The target is a Crinkler effector protein N-terminal domain-containing protein from the Suillineae fungi. Its site combines a leucine-rich helix near the C-terminus with neighbouring strands and loops that carry both charged and nonpolar side chains.

Target sequence: MYANYKLNCLVLGDDPNHIFPVNIAQTQTVGDLKKVIKDEKKHAFRDVDADGLKLWNVDLPLEGDTFEHLNGLKPDPKESLSPWVKLLKVFSEIPEEEHLHIVVQGPPAGELSVNIATLSSTLMAV

The starting design is a helical minibinder of 93 residues: SSEELREIYRERIEEAGEEADDPREFFRVLERLLFELVRDFKRLRREAGGDSPELRREQREILRESIENARTAAWQVSVRQRRREARRRGAGQ

In silico complex, binder last:
């Protein structure tokens, strides 16, 4: 029988008081986790498809100076989790309860996202 | 070198995101920075004395990375704006 993980998640830039738990099976993928996170944070990700989310595996105790650690957190884009990876490969053991496990980033708001995409196309054309 | 430009513009894009008051201000600064990066890439290609497929490929990869850095910075700007809008709704009644 495969265990369910309880993962503490936070949207990058949010206050630690907005940490939210997600339950998910260890045999599911990072892509499945994105869908669950989007459903949990519908307001924050209203205009974002689940596959537009980026996730990072972190392992930060929720005690002591967690707020200061989160303020300095700048996840490396190259280290974001690949959507096809099963969660049992991300976590070698059952994730520790009183830790932050996942940090989430979405794409920018709609107009800014469109403008950046247009700029990218222009710069890459030549 | 192209690697030096990668780091310089990574830092400049990050700073633009931290300093911008709103998404449109951020985009104006970002547009200027990325056009300047492309201009600097063209200068380096001229200084290299000709067509180098490796240099072009390297520069194209750095440009892709710079655009990803910009999306990360843009997300931070968007988060601050949403927080500001939420405070106005709460304070407004």
């Amino acid at each position: 029988m495969y265990a369910n993980y309880k993962l503490n998640c936070l949207v990058l830039g949010d206050d630690p008081n907005h940490i939210f738990p997600v339950n998910i099976a260890q045999t599911q993928t990072v892509g499945d986790l994105k869908k669950v996170i989007k459903d949990e944070k519908k307001h924050a990700f209203r205009d974002v498809d689940a596959d537009g989310l980026k996730l990072w595996n972190v392992d930060l105790p929720l005690e002591g100076d967690t707020f200061e650690h989160l303020n300095g957190l700048k996840p490396d884009p190259k280290e974001s989790l690949s959507p096809w990876v099963k969660l049992l490969k991300v976590f070698s053991e059952i994730p520790e309860e009183e830790h932050l496990h996942i940090v989430v980033q979405g794409p920018p708001a709609g107009e800014l996202s469109v403008n950046i995409a247009t700029l990218s196309s222009t710069l890459m054309a030549v | 070198s192209s690697e030096e430009l990668r780091e310089i513009y990574r830092e400049r894009i990050e700073e633009a995101g931290e300093e911008a008051d709103d998404p449109r201000e951020f985009f104006r600064v970002l547009e200027r920075l990325l056009f300047e990066l492309v201009r600097d890439f063209k200068r380096l290609r001229r200084e290299a004395g000709g067509d180098s497929p490796e240099l072009r490929r390297e520069q194209r990869e750095i440009l892709r990375e710079s655009i990803e850095n910009a999306r990360t910075a843009a997300w931070q700007v968007s988060v601050r704006q949403r927080r500001r809008e939420a405070r106005r709704r709460g304070a407004g009644q």

All structures and binding effects here come from computation rather than measurement. Each variant makes one or more swaps in the running best binder, and only a predicted improvement is carried forward.

## Variant 1: L30Y

Think of L30Y as a large downgrade to predicted binding. In the binder's second helix, L30 rests against I116 and L119 of the target helix. With tyrosine, the binder cannot be placed reliably, perhaps because a bulky ring with a polar tip fits poorly in this nonpolar seam. The starting design remains the running best.

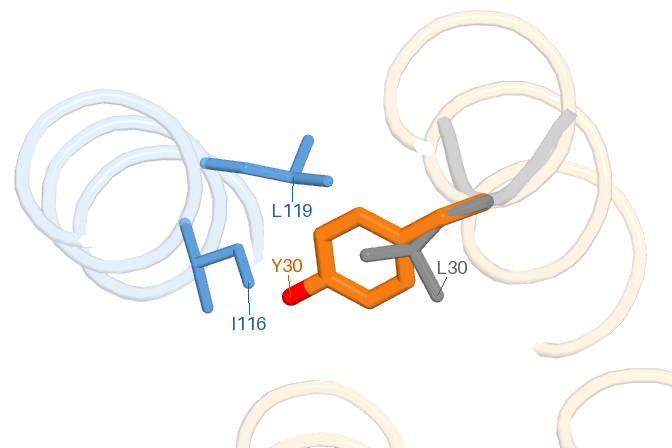
L30Y laid onto the earlier design's pose, with the old side chain gray, the new one orange, and target I116 and L119 blue. Only one of the repeated predictions is pictured each time, with dashes for its possible hydrogen bonds; the text follows the consensus of the predictions, so the two can differ.

## Variant 2: F27Q

The binder with F27Q is predicted to underperform the running best. F27, a turn before binder L30, lies across target L112, N115, I116 and L119. Glutamine probably cannot replace the ring's broad hydrophobic cover, though the variant's position is too uncertain to read new contacts. F27 stays.

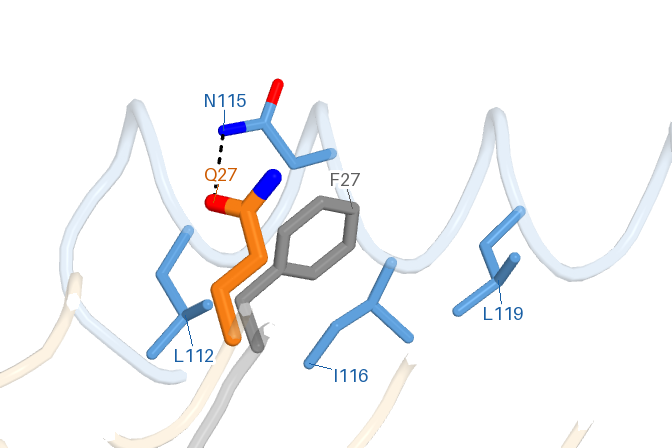
F27Q beside target L112, N115, I116 and L119.

## Variant 3: P23V

For binding to the target, P23V is predicted to be harmful. P23 meets target L112 at the start of the second helix, and the valine variant has no dependable modelled arrangement. Proline suits the first turn of a helix, so it may contribute backbone shape as well as contact. It is retained.

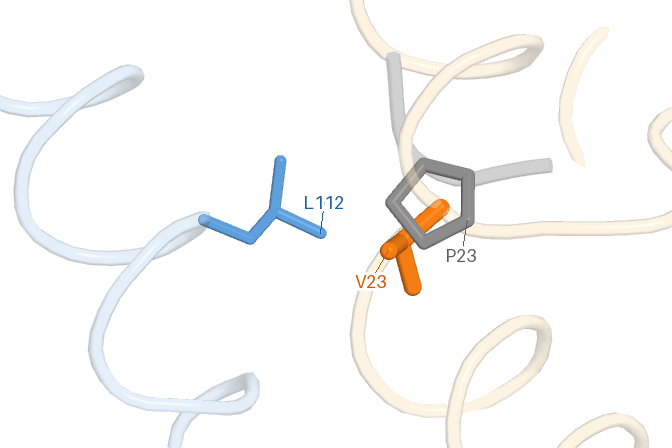
P23V next to target L112.

## Variant 4: V38I/E68Y/A70Y

The modelled interaction made by the V38I/E68Y/A70Y variant loses much strength against the running best. Beforehand, V38 in the second helix grazes target L123, while in the third helix E68 forms a salt bridge with target K54 and A70 brushes target I116. The variant has no trustworthy placement. Crowding by the tyrosines or loss of the charge pair could be responsible, but the effects cannot be separated, and all three swaps are dropped.

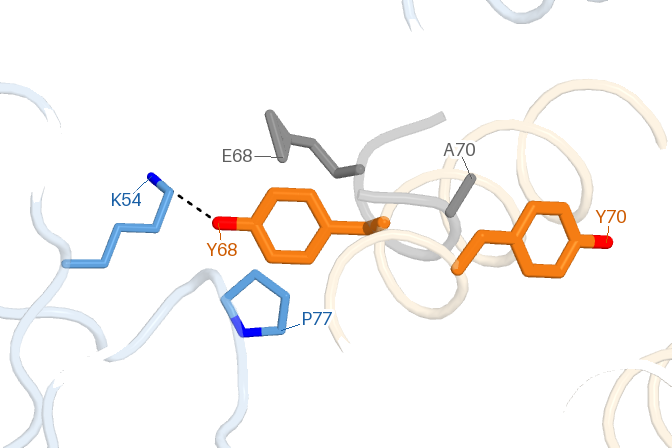
E68Y and A70Y with target K54 and P77.

## Variant 5: R83E

For this binder, R83E is roughly binding-neutral in the prediction. Late in the third helix, R83 hydrogen-bonds to the backbone of target G13 and pairs with target D14. Glutamate gives these up and puts a like charge near D14. Elsewhere, binder E65 reaches target K78 and binder R64 leaves target M124. The arginine's polar contacts seem to be worth little overall, possibly because water competes for them. The swap is not kept.

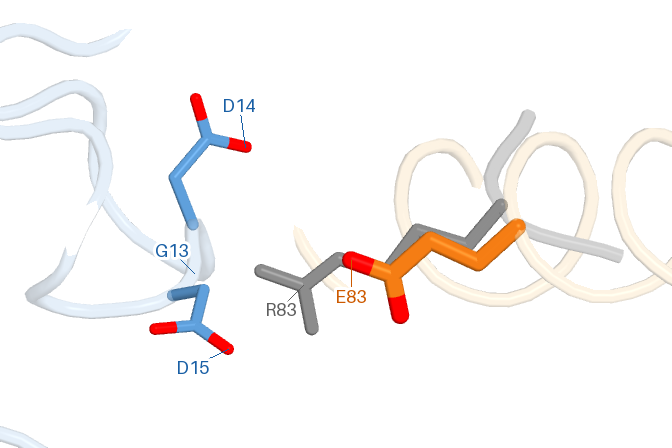
R83E by target G13, D14 and D15.

## Variant 6: L34M/R64D/R83K

Think of L34M/R64D/R83K as about neutral for predicted binding. In the second helix, methionine preserves leucine's contact with target L119 and L123. In the third, the short D64 only skims target M124, and K83 keeps the hydrogen bond to target G13 but not the bridge to D14. Binder F35 and V38 pick up target T122 and V126, respectively. Small gains and losses may cancel, and the running best is unchanged.

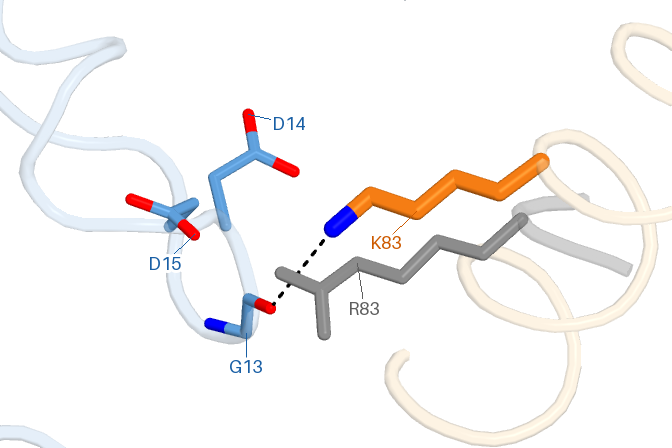
R83K by target G13, D14 and D15.

## Variant 7: L30M/T72H/S78Y

The binder with L30M/T72H/S78Y is expected to underperform the running best by a wide margin. Originally, L30 sits on target I116 and L119, while T72 and S78 in the third helix hydrogen-bond to target Q105 and the A109 backbone, respectively. No reliable complex emerges after the swaps. Any of them could upset the fit, so none takes the blame alone, and none is kept.

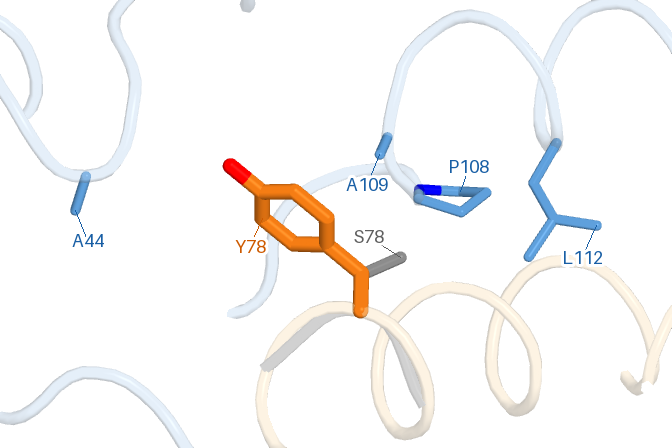
S78Y laid onto the earlier design's pose, with target A44, P108, A109 and L112.

## Variant 8: F35A

For binding to the target, F35A is computed to be largely inconsequential. F35 in the second helix leans on target L119 and L123, whereas alanine makes no lasting contact. Binder E65 again gains target K78. The ring may be dispensable because binder L34 covers the same leucines. With no gain, F35 stays.

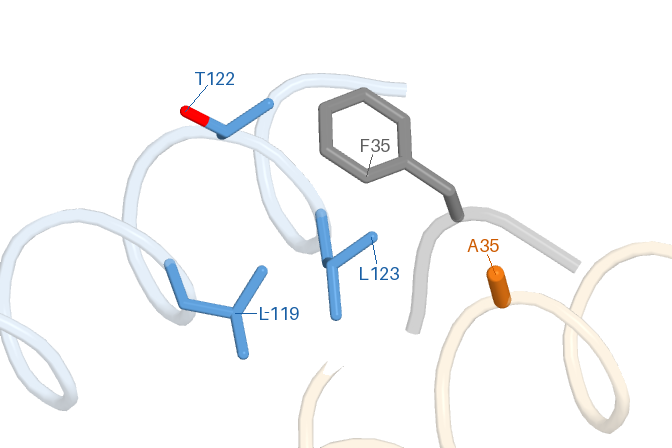
F35A opposite target L119, T122 and L123.

## Variant 9: N69T

The modelled interaction made by the N69T variant gains strength over the running best. N69 in the third helix has no persistent target contact. Threonine lightly touches target P77, and binder Q76 now settles against target L12. So faint a direct contact hardly explains the gain, which may reflect a small adjustment of the helix. N69T is carried forward.

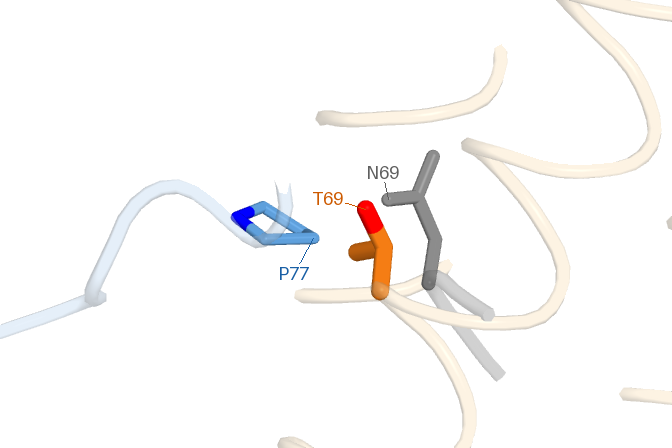
N69T near target P77.

## Variant 10: R24M

For this binder, R24M is expected to be binding-neutral. Early in the second helix, R24 forms a salt bridge with target E111, which methionine exchanges for a glancing contact with target N115. This charge pair also appears to add little. The running best keeps R24.

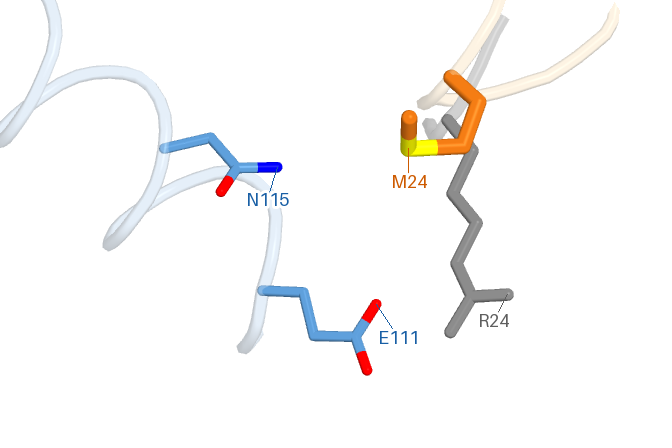
R24M with target E111 and N115.

## Variant 11: D21E/R71E/Q76L

Think of D21E/R71E/Q76L as a large upgrade to predicted binding. Binder position 21, in a loop, has no stable target contact before or after. In the third helix, R71 lies against target I116, whereas E71 forms a salt bridge with target K54, which binder E68 relinquishes. L76 meets target L12, as the glutamine does.

A negative charge plausibly suits the neighbourhood of that lysine better than a positive one, and leucine offers L12 a more hydrophobic partner. No swap is tested alone, so the credit belongs to the set. All three join N69T in the running best.

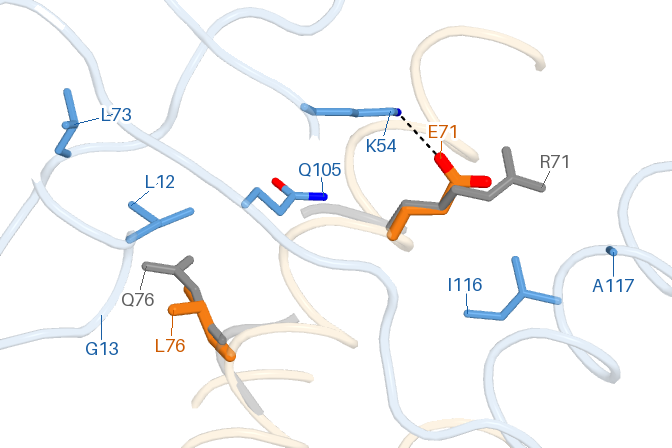
R71E and Q76L among target residues including L12, K54 and I116.

## Variant 12: A74L

The binder with A74L falls far short of the running best in predicted binding. A74 in the third helix nestles against target P108 and L112. Leucine keeps both and adds target I116, while binder V38 and R56 gain contacts near the target's C-terminus. However, binder F26 and F27 lose target L112, and binder L30 loses I116. The larger side chain seems to wedge the second helix away from its partners, so alanine stays.

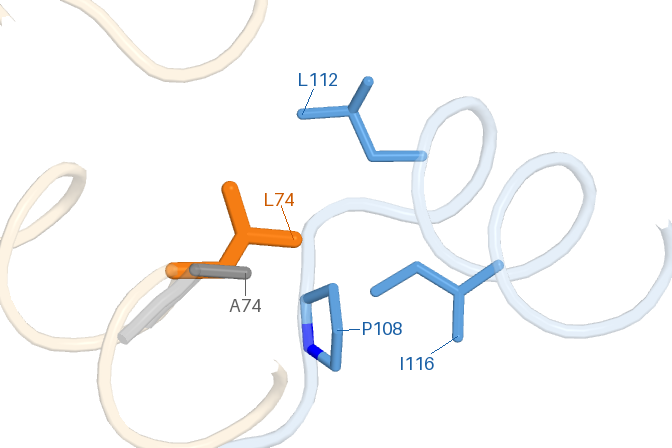
A74L against target P108, L112 and I116.

## Variant 13: L34F

For predicted binding to the target, L34F makes little difference. Phenylalanine covers target L119 and L123 as leucine does, but binder E31 loses L119 and binder L63 loses L123. The ring may simply take over surface from its neighbours. The swap is set aside.

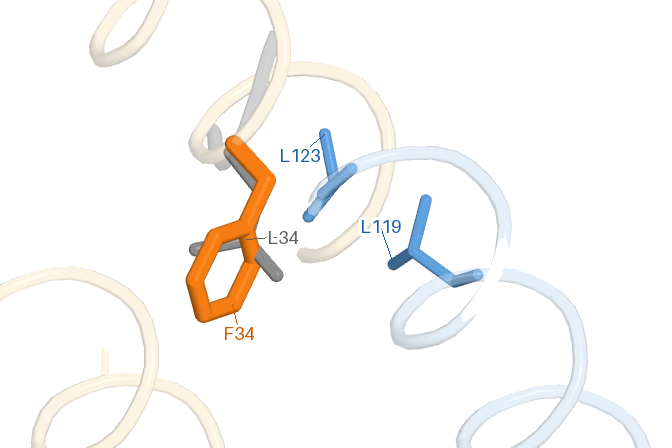
L34F against target L119 and L123.

## Variant 14: S78Q

The interaction made by the S78Q variant is predicted to gain strength over the running best. By this stage, S78 only brushes target P108, A109 and L112. Glutamine restores the hydrogen bond to the A109 backbone and rests on L112, probably helped by its longer reach. Binder V38 and E71 gain target L123 and P108, respectively, while binder E65 loses a salt bridge to target K78 and binder W75 leaves target P107. S78Q is carried forward.

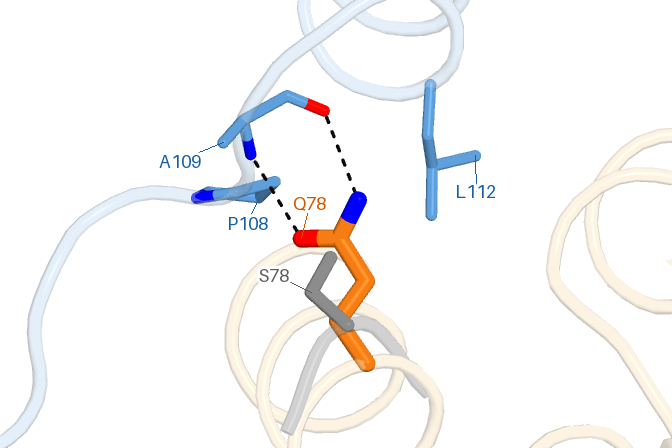
S78Q beside target P108, A109 and L112.

## Variant 15: E65Q

For this binder, E65Q is computed to be about binding-neutral. Either side chain lies along target K78 from the third helix, suggesting that the charge matters little here. Binder R83 loses its salt bridge with target D14, again at no evident cost. E65 stays.

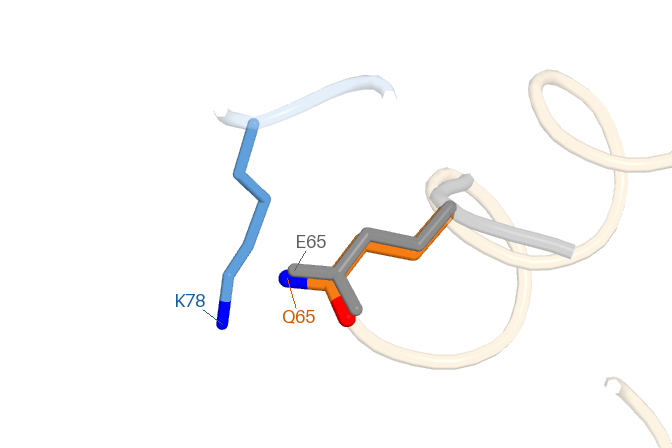
E65Q alongside target K78.

## Variant 16: R10Y/E18L/L76F

Think of R10Y/E18L/L76F as a steep downgrade to predicted binding. The binder's first helix holds target K74 through a hydrogen bond from R10 to its backbone and a salt bridge from E18. Y10 makes no sustained contact, L18 touches the lysine without pairing with its charge, and binder E14 lets go of it too. F76 still meets target L12, and binder Q78 gains target P108. Losing the polar hold on K74 is a likely cause, although a cost from the larger F76 cannot be excluded. The swaps are dropped.

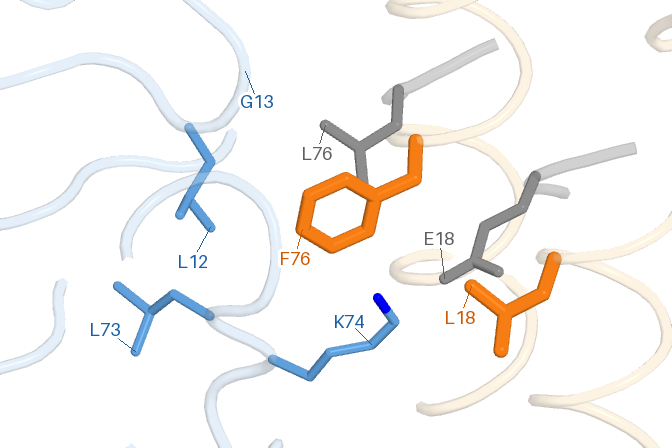
L76F and E18L with target L12, G13, L73 and K74.

## The overall best

The overall best is variant 14, which carries D21E/N69T/R71E/Q76L/S78Q and is predicted to bind far better than the start, with a confidently modelled interface.

Final sequence: SSEELREIYRERIEEAGEEAEDPREFFRVLERLLFELVRDFKRLRREAGGDSPELRREQREILRESIETAETAAWLVQVRQRRREARRRGAGQ

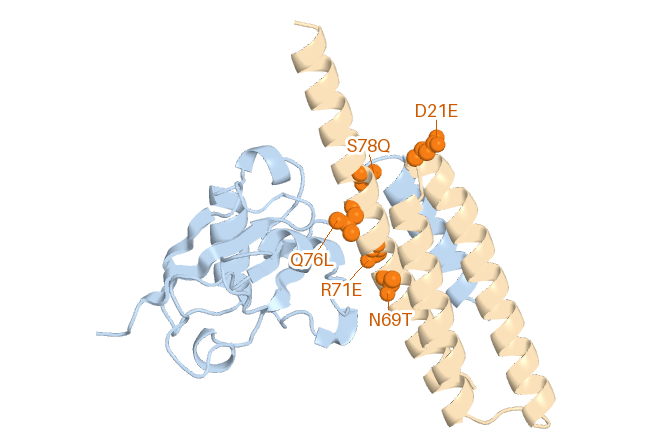
The whole final complex, with the target pale blue, the binder pale orange, and side chains that differ from the start as orange spheres.

## What this target wants

The predictions favor a closely fitted nonpolar face against target L112, I116, L119 and L123. On the binder, that means proline at 23, phenylalanine at 27, leucine at 30 and a small alanine at 74. Farther along there is more freedom, as position 34 accepts other hydrophobic side chains and 35 tolerates alanine.

On the third helix, they favor threonine at 69 and a glutamine at 78 that reaches the backbone of target A109. Glutamate at 71 near target K54 and leucine at 76 on target L12 are favored as part of a set. The final model also has binder T72 bonded to target Q105, binder R10 and E18 holding target K74, and binder W75 spread over a patch around target V11 and F45, though none of these is tested alone.

The predictions argue against extra bulk at binder positions 30 and 74, a polar replacement at 27, and probably the removal of target K74's charged partners. Salt bridges from binder positions 24 and 83 appear optional, and a new contact is unlikely to pay if it displaces the hydrophobic ones around target L112 and I116.